Scientist: The target is an archaeal antitoxin SocA-like Panacea domain-containing protein, with this sequence: MGKLLPFMKFLGKEAGFRFDIEKFEHRLMLQKYVFISKFLGLNLGYLYSMYLRGPYSPALADDYYTFADSYSLYKGDYAKELRGFDTRKFLKVIEGKDAKWLEIAATILSVYDRYRKKFYGDELIEKVISTSCDIKSATDVKKIHRVFEELKSVELIVV

The starting minibinder is: GIMKLRLQLIDIGLYIKFALYKKRKAEESGTEKAIQEFEAARQHVIDLVEEFLDDLEEVIEAL

Predicted structure:
Amino acid sequence: MGKLLPFMKFLGKEAGFRFDIEKFEHRLMLQKYVFISKFLGLNLGYLYSMYLRGPYSPALADDYYTFADSYSLYKGDYAKELRGFDTRKFLKVIEGKDAKWLEIAATILSVYDRYRKKFYGDELIEKVISTSCDIKSATDVKKIHRVFEELKSVELIVV
Amino acid sequence: GIMKLRLQLIDIGLYIKFALYKKRKAEESGTEKAIQEFEAARQHVIDLVEEFLDDLEEVIEAL
């Protein structure tokens, strides 16, 4: 469990995301929030695999189902528990973003993380976009480019 | 096309996991509400499978 409950409390209080296990969209969005937080100094320790709906961790799903009745009971100091997590940048990244944006962004970030040690400059950009388009083949290529540029503008992708 | 079918299978799997959670809640409480919620989640999985099979049949007929 670790820092999952503090993180979920932070999401509710500061991002307006009050996780509702009854909502399919919320289950998908939490997966992406936890994945993205890794790039901002918070590693919750979940292993991710690439799904058609972007990176997904079965272990995270096991946890949020196991603790479905206890999320709201957390009374700790999440700011203290999440020390090292760049909360301001996280909130900037996700502000106004829906589940589809998060799915695409997480896919791009997963590809970028894999490729950034192997490719450089324009070749890195080309490889990340090309592979992301292959994974998200039903998604408009223009949308993938737009999400990539947004990730660059908030410096989650540095090229 | 085939990408829609693949996405439907992923979603079916995710909804099966949710239905199993609802099954556990119904077994733990035994209340009529929890049982009805499990049956609704189970029925939703059935509906998704039926939709998938209809879409698959269209793909096959186009061969």
């Amino acid at each position: 469990m670790g820092k999952l409950l503090p993180f979920m409390k932070f999401l509710g209080k500061e991002a307006g995301f009050r996780f509702d296990i009854e909502k399919f969209e919320h289950r998908l969005m939490l997966q992406k929030y936890v994945f993205i937080s890794k790039f901002l100094g918070l590693n919750l320790g979940y292993l991710y695999s690439m799904y058609l709906r972007g990176p997904y961790s079965p272990a995270l799903a096991d946890d949020y189902y196991t603790f479905a009745d206890s999320y709201s009971l957390y009374k700790g100091d999440y700011a203290k528990e999440l020390r090292g997590f760049d909360t301001r940048k996280f909130l900037k990244v996700i502000e106004g973003k829906d589940a589809k944006w998060l799915e695409i962004a997480a896919t791009i970030l997963s590809v970028y993380d894999r490729y950034r040690k192997k490719f450089y400059g324009d070749e890195l950009i080309e490889k990340v976009i090309s592979t992301s388009c292959d994974i998200k083949s039903a998604t408009d290529v223009k949308k993938i480019h737009r999400v990539f540029e947004e990730l660059k503008s908030v410096e989650l992708i540095v090229v | 096309g085939i990408m829609k079918l693949r996405l439907q299978l992923i979603d079916i799997g995710l909804y099966i996991k949710f239905a199993l959670y609802k099954k556990r809640k119904a077994e733990e409480s035994g209340t009529e509400k929890a049982i009805q919620e499990f049956e609704a989640a189970r029925q939703h999985v059935i509906d998704l499978v039926e939709e998938f099979l209809d879409d698959l049949e269209e793909v096959i007929e186009a061969l």

Colleague: The structures and binding effects here are model predictions, so experiments might show something different.

Scientist: What does L7E/K17R/K22R do to the binder?

Colleague: Predicted affinity is far lower, with no reliable pose. All three positions lie on the binder's first helix. L7 rests against target L52 and R53, where a charged glutamate may be a poor substitute. K17 and K22 form salt bridges with target D62 and E22, and arginine keeps their charge but changes their shape. The swaps come together, so none can be singled out.

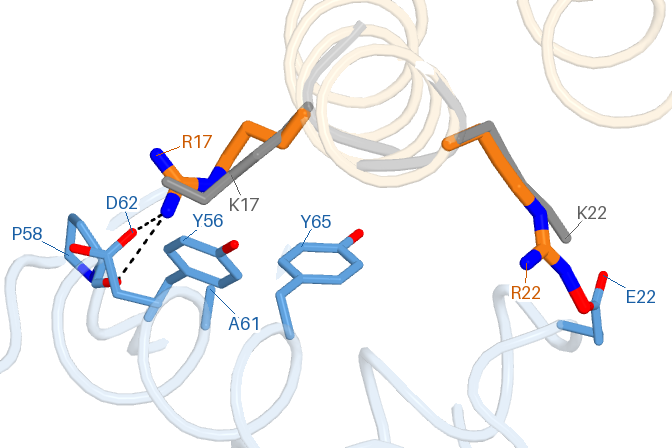
K17R and K22R near target E22, D62 and Y65, with old side chains gray, new ones orange and target residues blue. Here and below, any dashes link polar atoms that lie close in one sampled model; some don't hold up in repeat predictions, and the text doesn't count them.

Scientist: And L7F/D11E/Y21M?

Colleague: This candidate also has much lower predicted affinity and no dependable pose. Phenylalanine could crowd target L52, glutamate lengthens the side chain that pairs with target R53, and methionine removes a ring lying against target I21, Y65 and A68. Any of these might contribute.

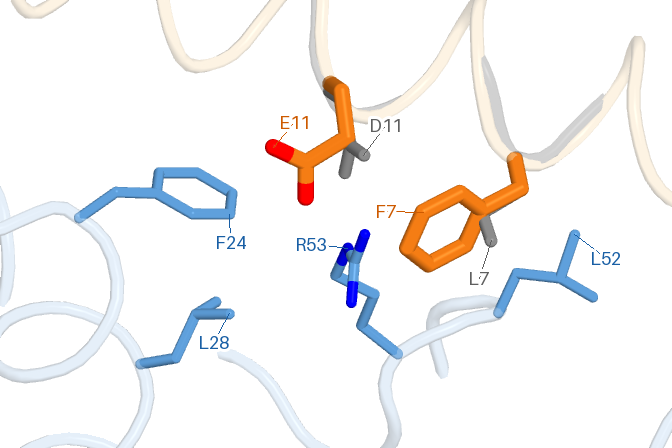
L7F and D11E laid onto the earlier pose, near target F24, L52 and R53.

Scientist: What about I10E alone?

Colleague: Predicted affinity is higher, and this becomes the parent. Binder I10 touches only Y51 in a target loop. Glutamate keeps that contact, adds L52, and hydrogen-bonds to the backbone of target L52 and R53. Binder R6 now meets target L52 too. A carboxylate can accept hydrogen bonds from backbone NH groups, which isoleucine's side chain cannot, and that probably explains the gain.

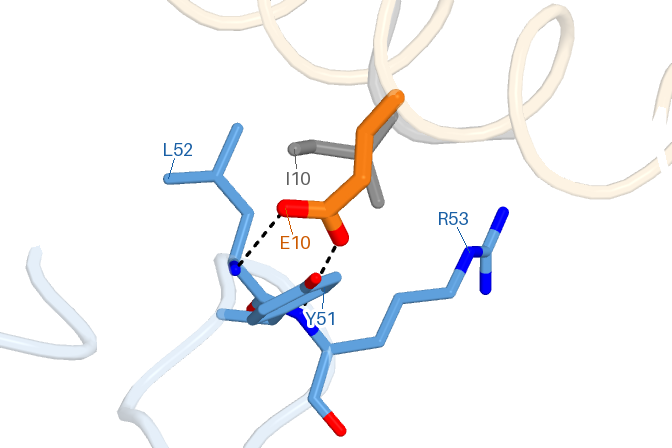
I10E beside target Y51, L52 and R53.

Scientist: How does E10G/L14E/Y21R compare with that parent?

Colleague: It is far lower in predicted affinity, and no pose is trustworthy. Glycine gives up the hydrogen bonds to the loop and tends to weaken helices. Meanwhile, charges replace binder L14, which sits against target F24 and Y56, and binder Y21. Both sites are largely nonpolar and probably suit charges poorly.

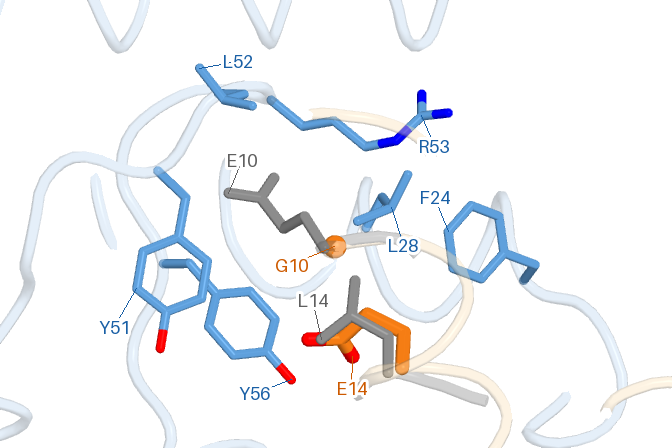
L14E and E10G laid onto the earlier pose, near target F24, Y51, L52 and Y56.

Scientist: Suppose the swaps are E10K/L14W.

Colleague: Predicted affinity falls a long way, leaving no convincing pose. Lysine cannot accept the hydrogen bonds that binder E10 does, and tryptophan may be too bulky for leucine's place against target F24 and Y56.

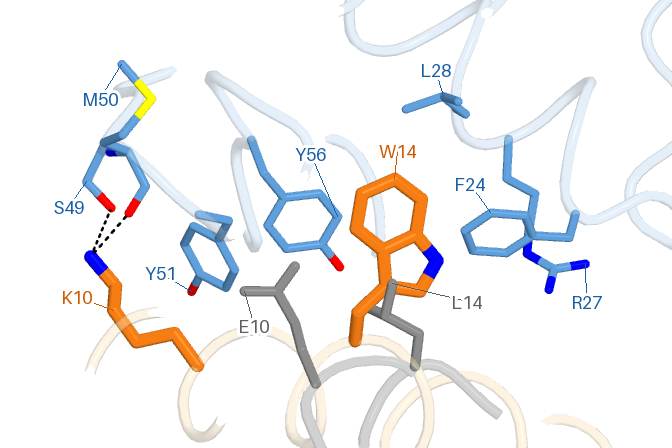
L14W and E10K with target F24, S49, Y51 and Y56.

Scientist: What happens with L7T/F18M/Y21W?

Colleague: Again predicted affinity is much lower, and the binder has no settled placement. Threonine offers target L52 less nonpolar surface. Binder F18 lies against target E22, R27 and Y65, and binder Y21 shares Y65 with it. Removing one ring while enlarging the other may spoil that fit.

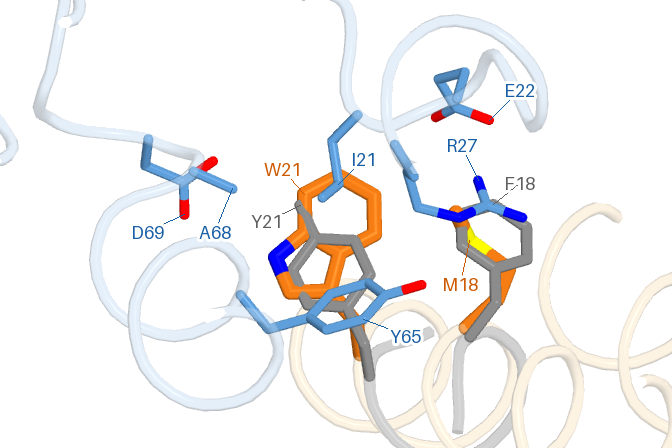
Y21W and F18M near target I21, E22, R27 and Y65.

Scientist: And E10F/R24E/K25A?

Colleague: The result is far lower predicted affinity, without a credible pose. Each swap removes a polar interaction of the parent: E10's bonds to the target loop, R24's hydrogen bond to the backbone of target Y65, and K25's salt bridge with target D69. Their separate costs are unknown.

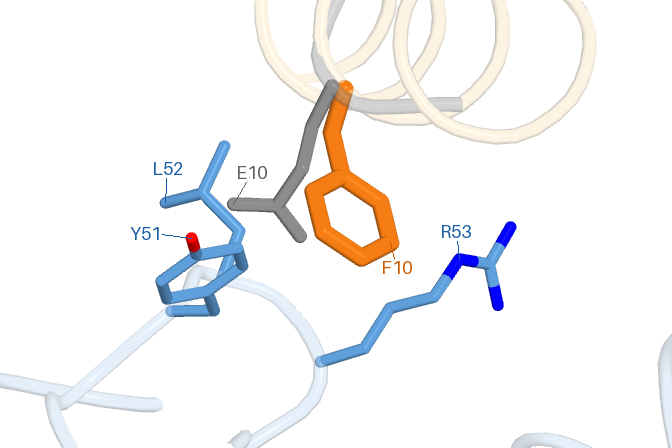
E10F laid onto the earlier pose, beside target Y51, L52 and R53.

Scientist: What does E10K do by itself?

Colleague: It makes predicted affinity much lower, though a pose remains. Lysine still touches target Y51, but its hydrogen bonds go to target S49 and the backbone of M50, rather than to L52 and R53. Other contacts rearrange: binder L7, D11 and K17 pick up target Y51, L52 and P58, while binder R6, L7 and F18 lose target L52, R53 and E22, respectively. The new contacts apparently cannot make up for glutamate's hold on the loop.

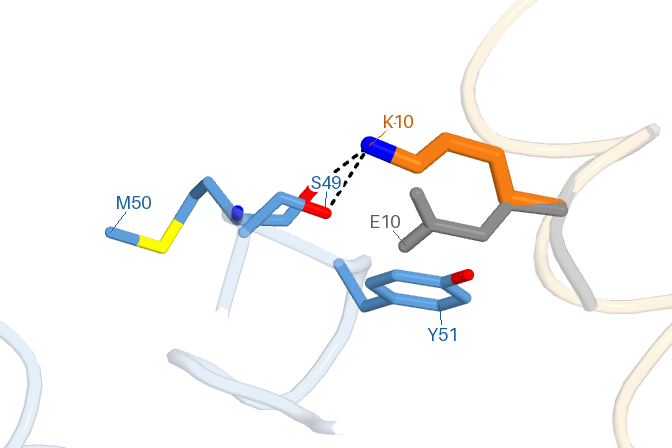
E10K near target S49, M50 and Y51, with the old binder laid onto the new pose.

Scientist: How about Y15H?

Colleague: Predicted affinity is essentially unchanged, so the parent stays. Histidine lies against target F24 just as tyrosine does, suggesting that a smaller ring is enough there.

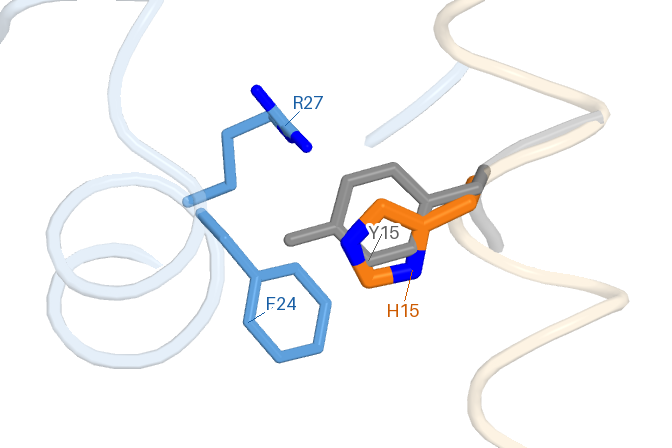
Y15H beside target F24 and R27.

Scientist: And the pair R6M/Y15H?

Colleague: Together they give higher predicted affinity, and both carry into the new parent. Binder H15 still meets target F24, while M6 only grazes target L52, where arginine made fuller contact. Since Y15H alone is neutral, R6M seems responsible, by itself or in combination. The contacts don't explain the gain.

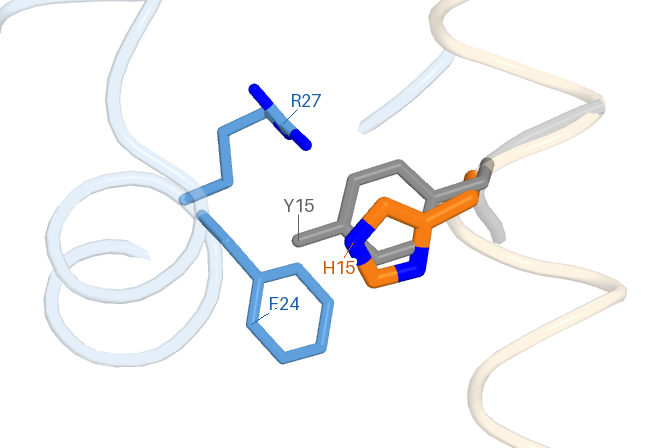
Y15H, in the R6M/Y15H candidate, with target F24 and R27.

Scientist: What comes of K17S?

Colleague: Predicted affinity stays about level, and the swap is not kept. Serine gives up the salt bridge with target D62 and just brushes target Y65, while binder F18 gains a hydrogen bond with Y65 involving the backbone. Either that compensates, or the salt bridge contributes little.

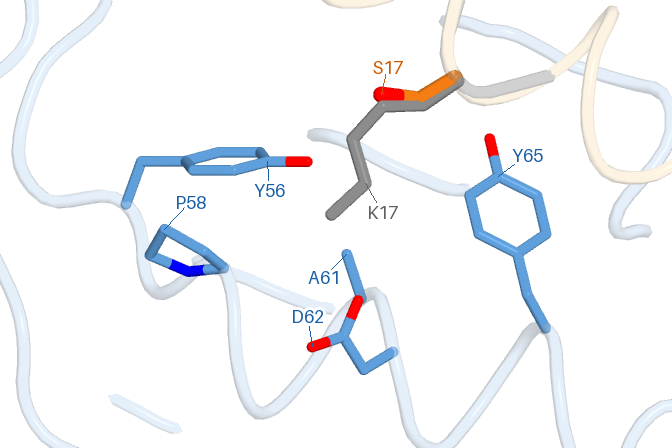
K17S near target A61, D62 and Y65.

Scientist: Then D11G/Y21M?

Colleague: Predicted affinity is far lower, and the pose becomes uncertain. In this parent, D11 touches target F24 as well as pairing with target R53, and glycine can supply neither side-chain contact. Methionine again replaces the ring against target I21, Y65 and A68. Both losses could matter.

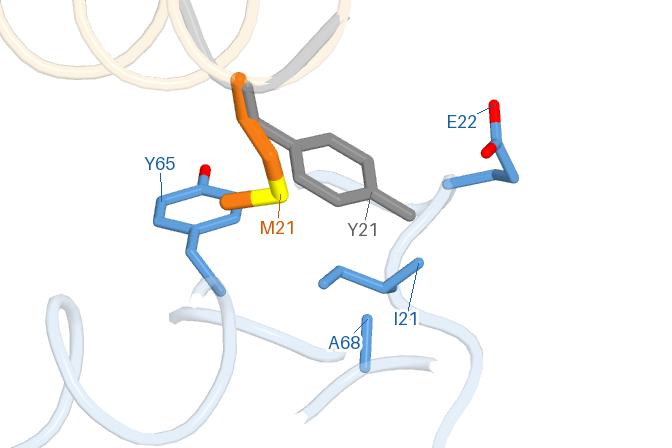
Y21M laid onto the earlier pose, near target I21, Y65 and A68.

Scientist: What about L7I/E10I/F18H?

Colleague: That candidate drops far below the parent in predicted affinity and has no reliable pose. E10I undoes the earlier favorable swap, L7I changes the branching beside target L52 and R53, and F18H puts a smaller, more polar ring against target R27 and Y65. The starting design has a pose with I10, so that reversal may not be the whole explanation.

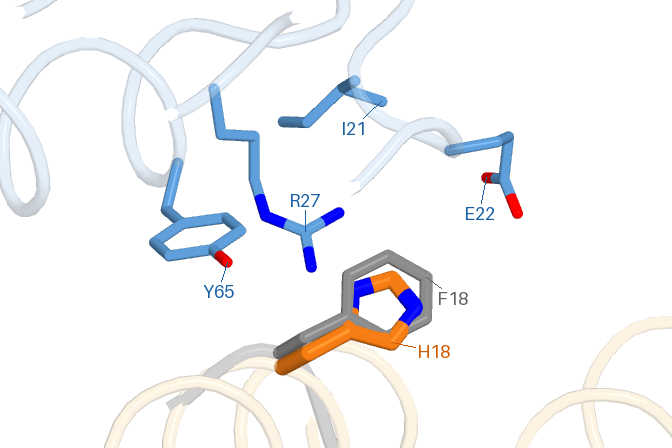
F18H laid onto the earlier pose, near target E22, R27 and Y65.

Scientist: How does K22R fare alone?

Colleague: Predicted affinity is lower. Arginine keeps the salt bridge with target E22 and adds packing against it, but binder L7, farther along the helix, loses target L52. Perhaps the larger group nudges the helix, so keeping the charge is not enough.

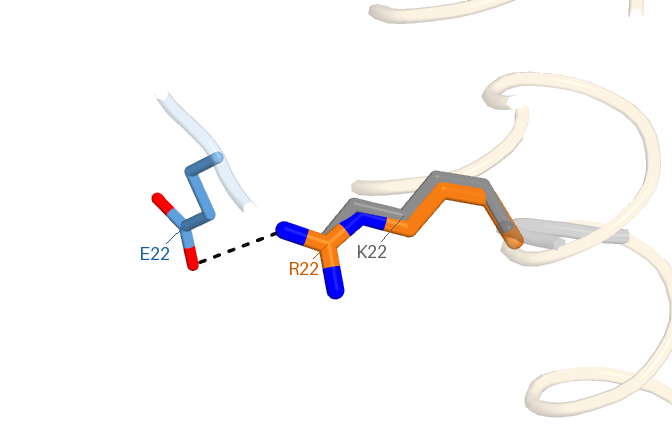
K22R beside target E22.

Scientist: And D11E/K17I/F18W?

Colleague: These swaps leave predicted affinity much lower, with no firm placement. Glutamate may reach too far for aspartate's fit with target R53, and tryptophan may crowd target E22, R27 and Y65. Isoleucine removes the bridge to target D62, although K17S suggests that loss alone is tolerable.

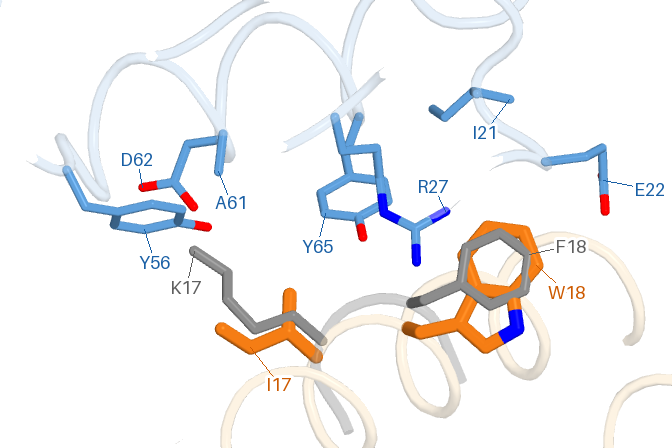
F18W and K17I near target E22, R27, D62 and Y65.

Scientist: What does E10D/R24Q/K25I give?

Colleague: Far lower predicted affinity. Aspartate touches target L52 but loses Y51 and the backbone hydrogen bonds, plausibly because it is a carbon shorter than glutamate. Binder Q24 and I25 make no lasting contact, so the links to target Y65 and D69 go too. The cost cannot be divided among them.

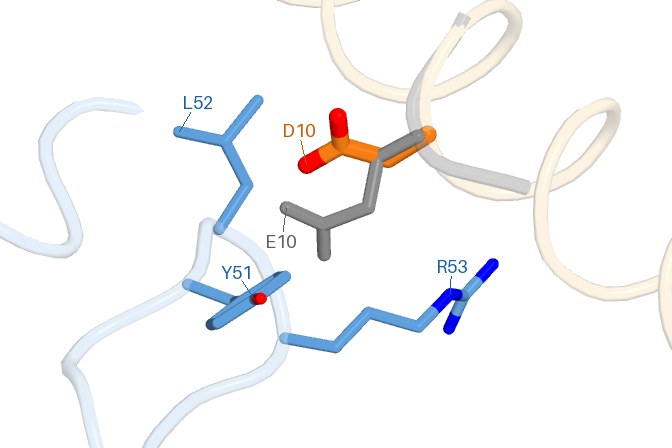
E10D beside target Y51, L52 and R53.

Scientist: And L7I/K17D/K25R?

Colleague: Predicted affinity is higher, and all three swaps carry forward. Binder I7 keeps leucine's contacts with target L52 and R53, and R25 preserves the salt bridge with target D69. Binder D17 loses the bridge to target D62 and scarcely reaches Y65, while binder M3 gains contact with target A138. No swap is isolated, but L7I evidently can be accommodated, despite appearing in an earlier candidate with no reliable pose.

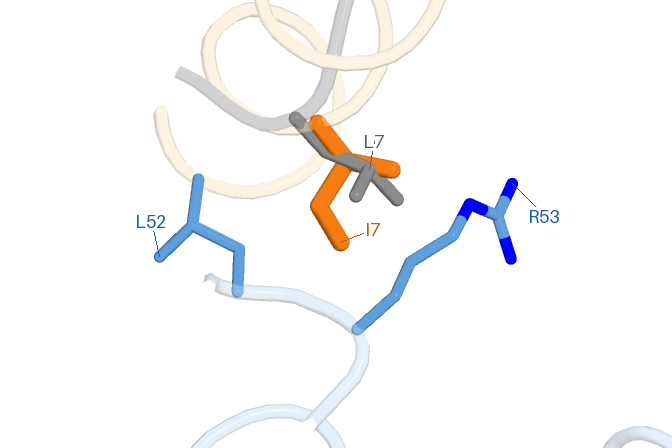
L7I beside target L52 and R53.

Scientist: Which design comes out best overall?

Colleague: That one, which carries R6M/L7I/I10E/Y15H/K17D/K25R. Its predicted affinity is far higher than the starting design's, and its interface is modelled with confidence. Its sequence is: GIMKLMIQLEDIGLHIDFALYKKRRAEESGTEKAIQEFEAARQHVIDLVEEFLDDLEEVIEAL

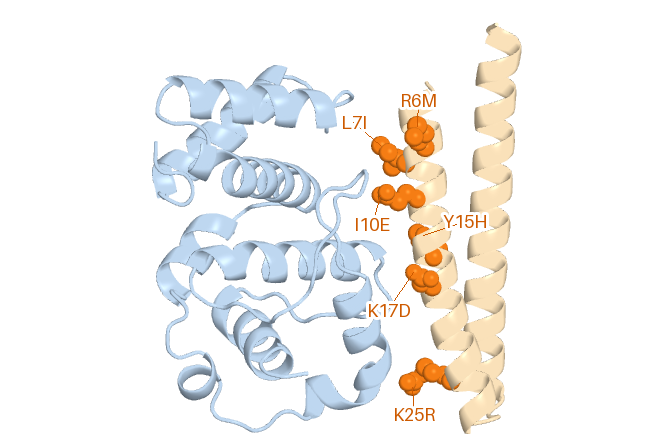
The final complex, with the target pale blue, the binder pale orange and side chains that differ from the start as orange spheres.

Scientist: So what does this target want from a binder?

Colleague: The predictions favor one helix running from the target's Y51–R53 loop, past F24, to Y65 and D69. The clearest preference is glutamate at binder position 10, whose length and chemistry appear to suit the loop's backbone. Around it, they favor leucine or isoleucine at binder 7 against target L52, aspartate at 11 paired with target R53, and leucine at 14 against target F24 and Y56.

Farther along, binder F18 and Y21 supply rings around target Y65, K22 pairs with target E22, and lysine or arginine at 25 pairs with target D69. Binder position 15 accepts tyrosine or histidine, methionine is favored at 6 alongside H15, and 17 does not need a positive charge.

The predictions argue directly against lysine at binder 10 and arginine at 22. They also discourage changing the size or charge of binder residues 11, 14, 18 and 21, though that evidence comes only from combined swaps.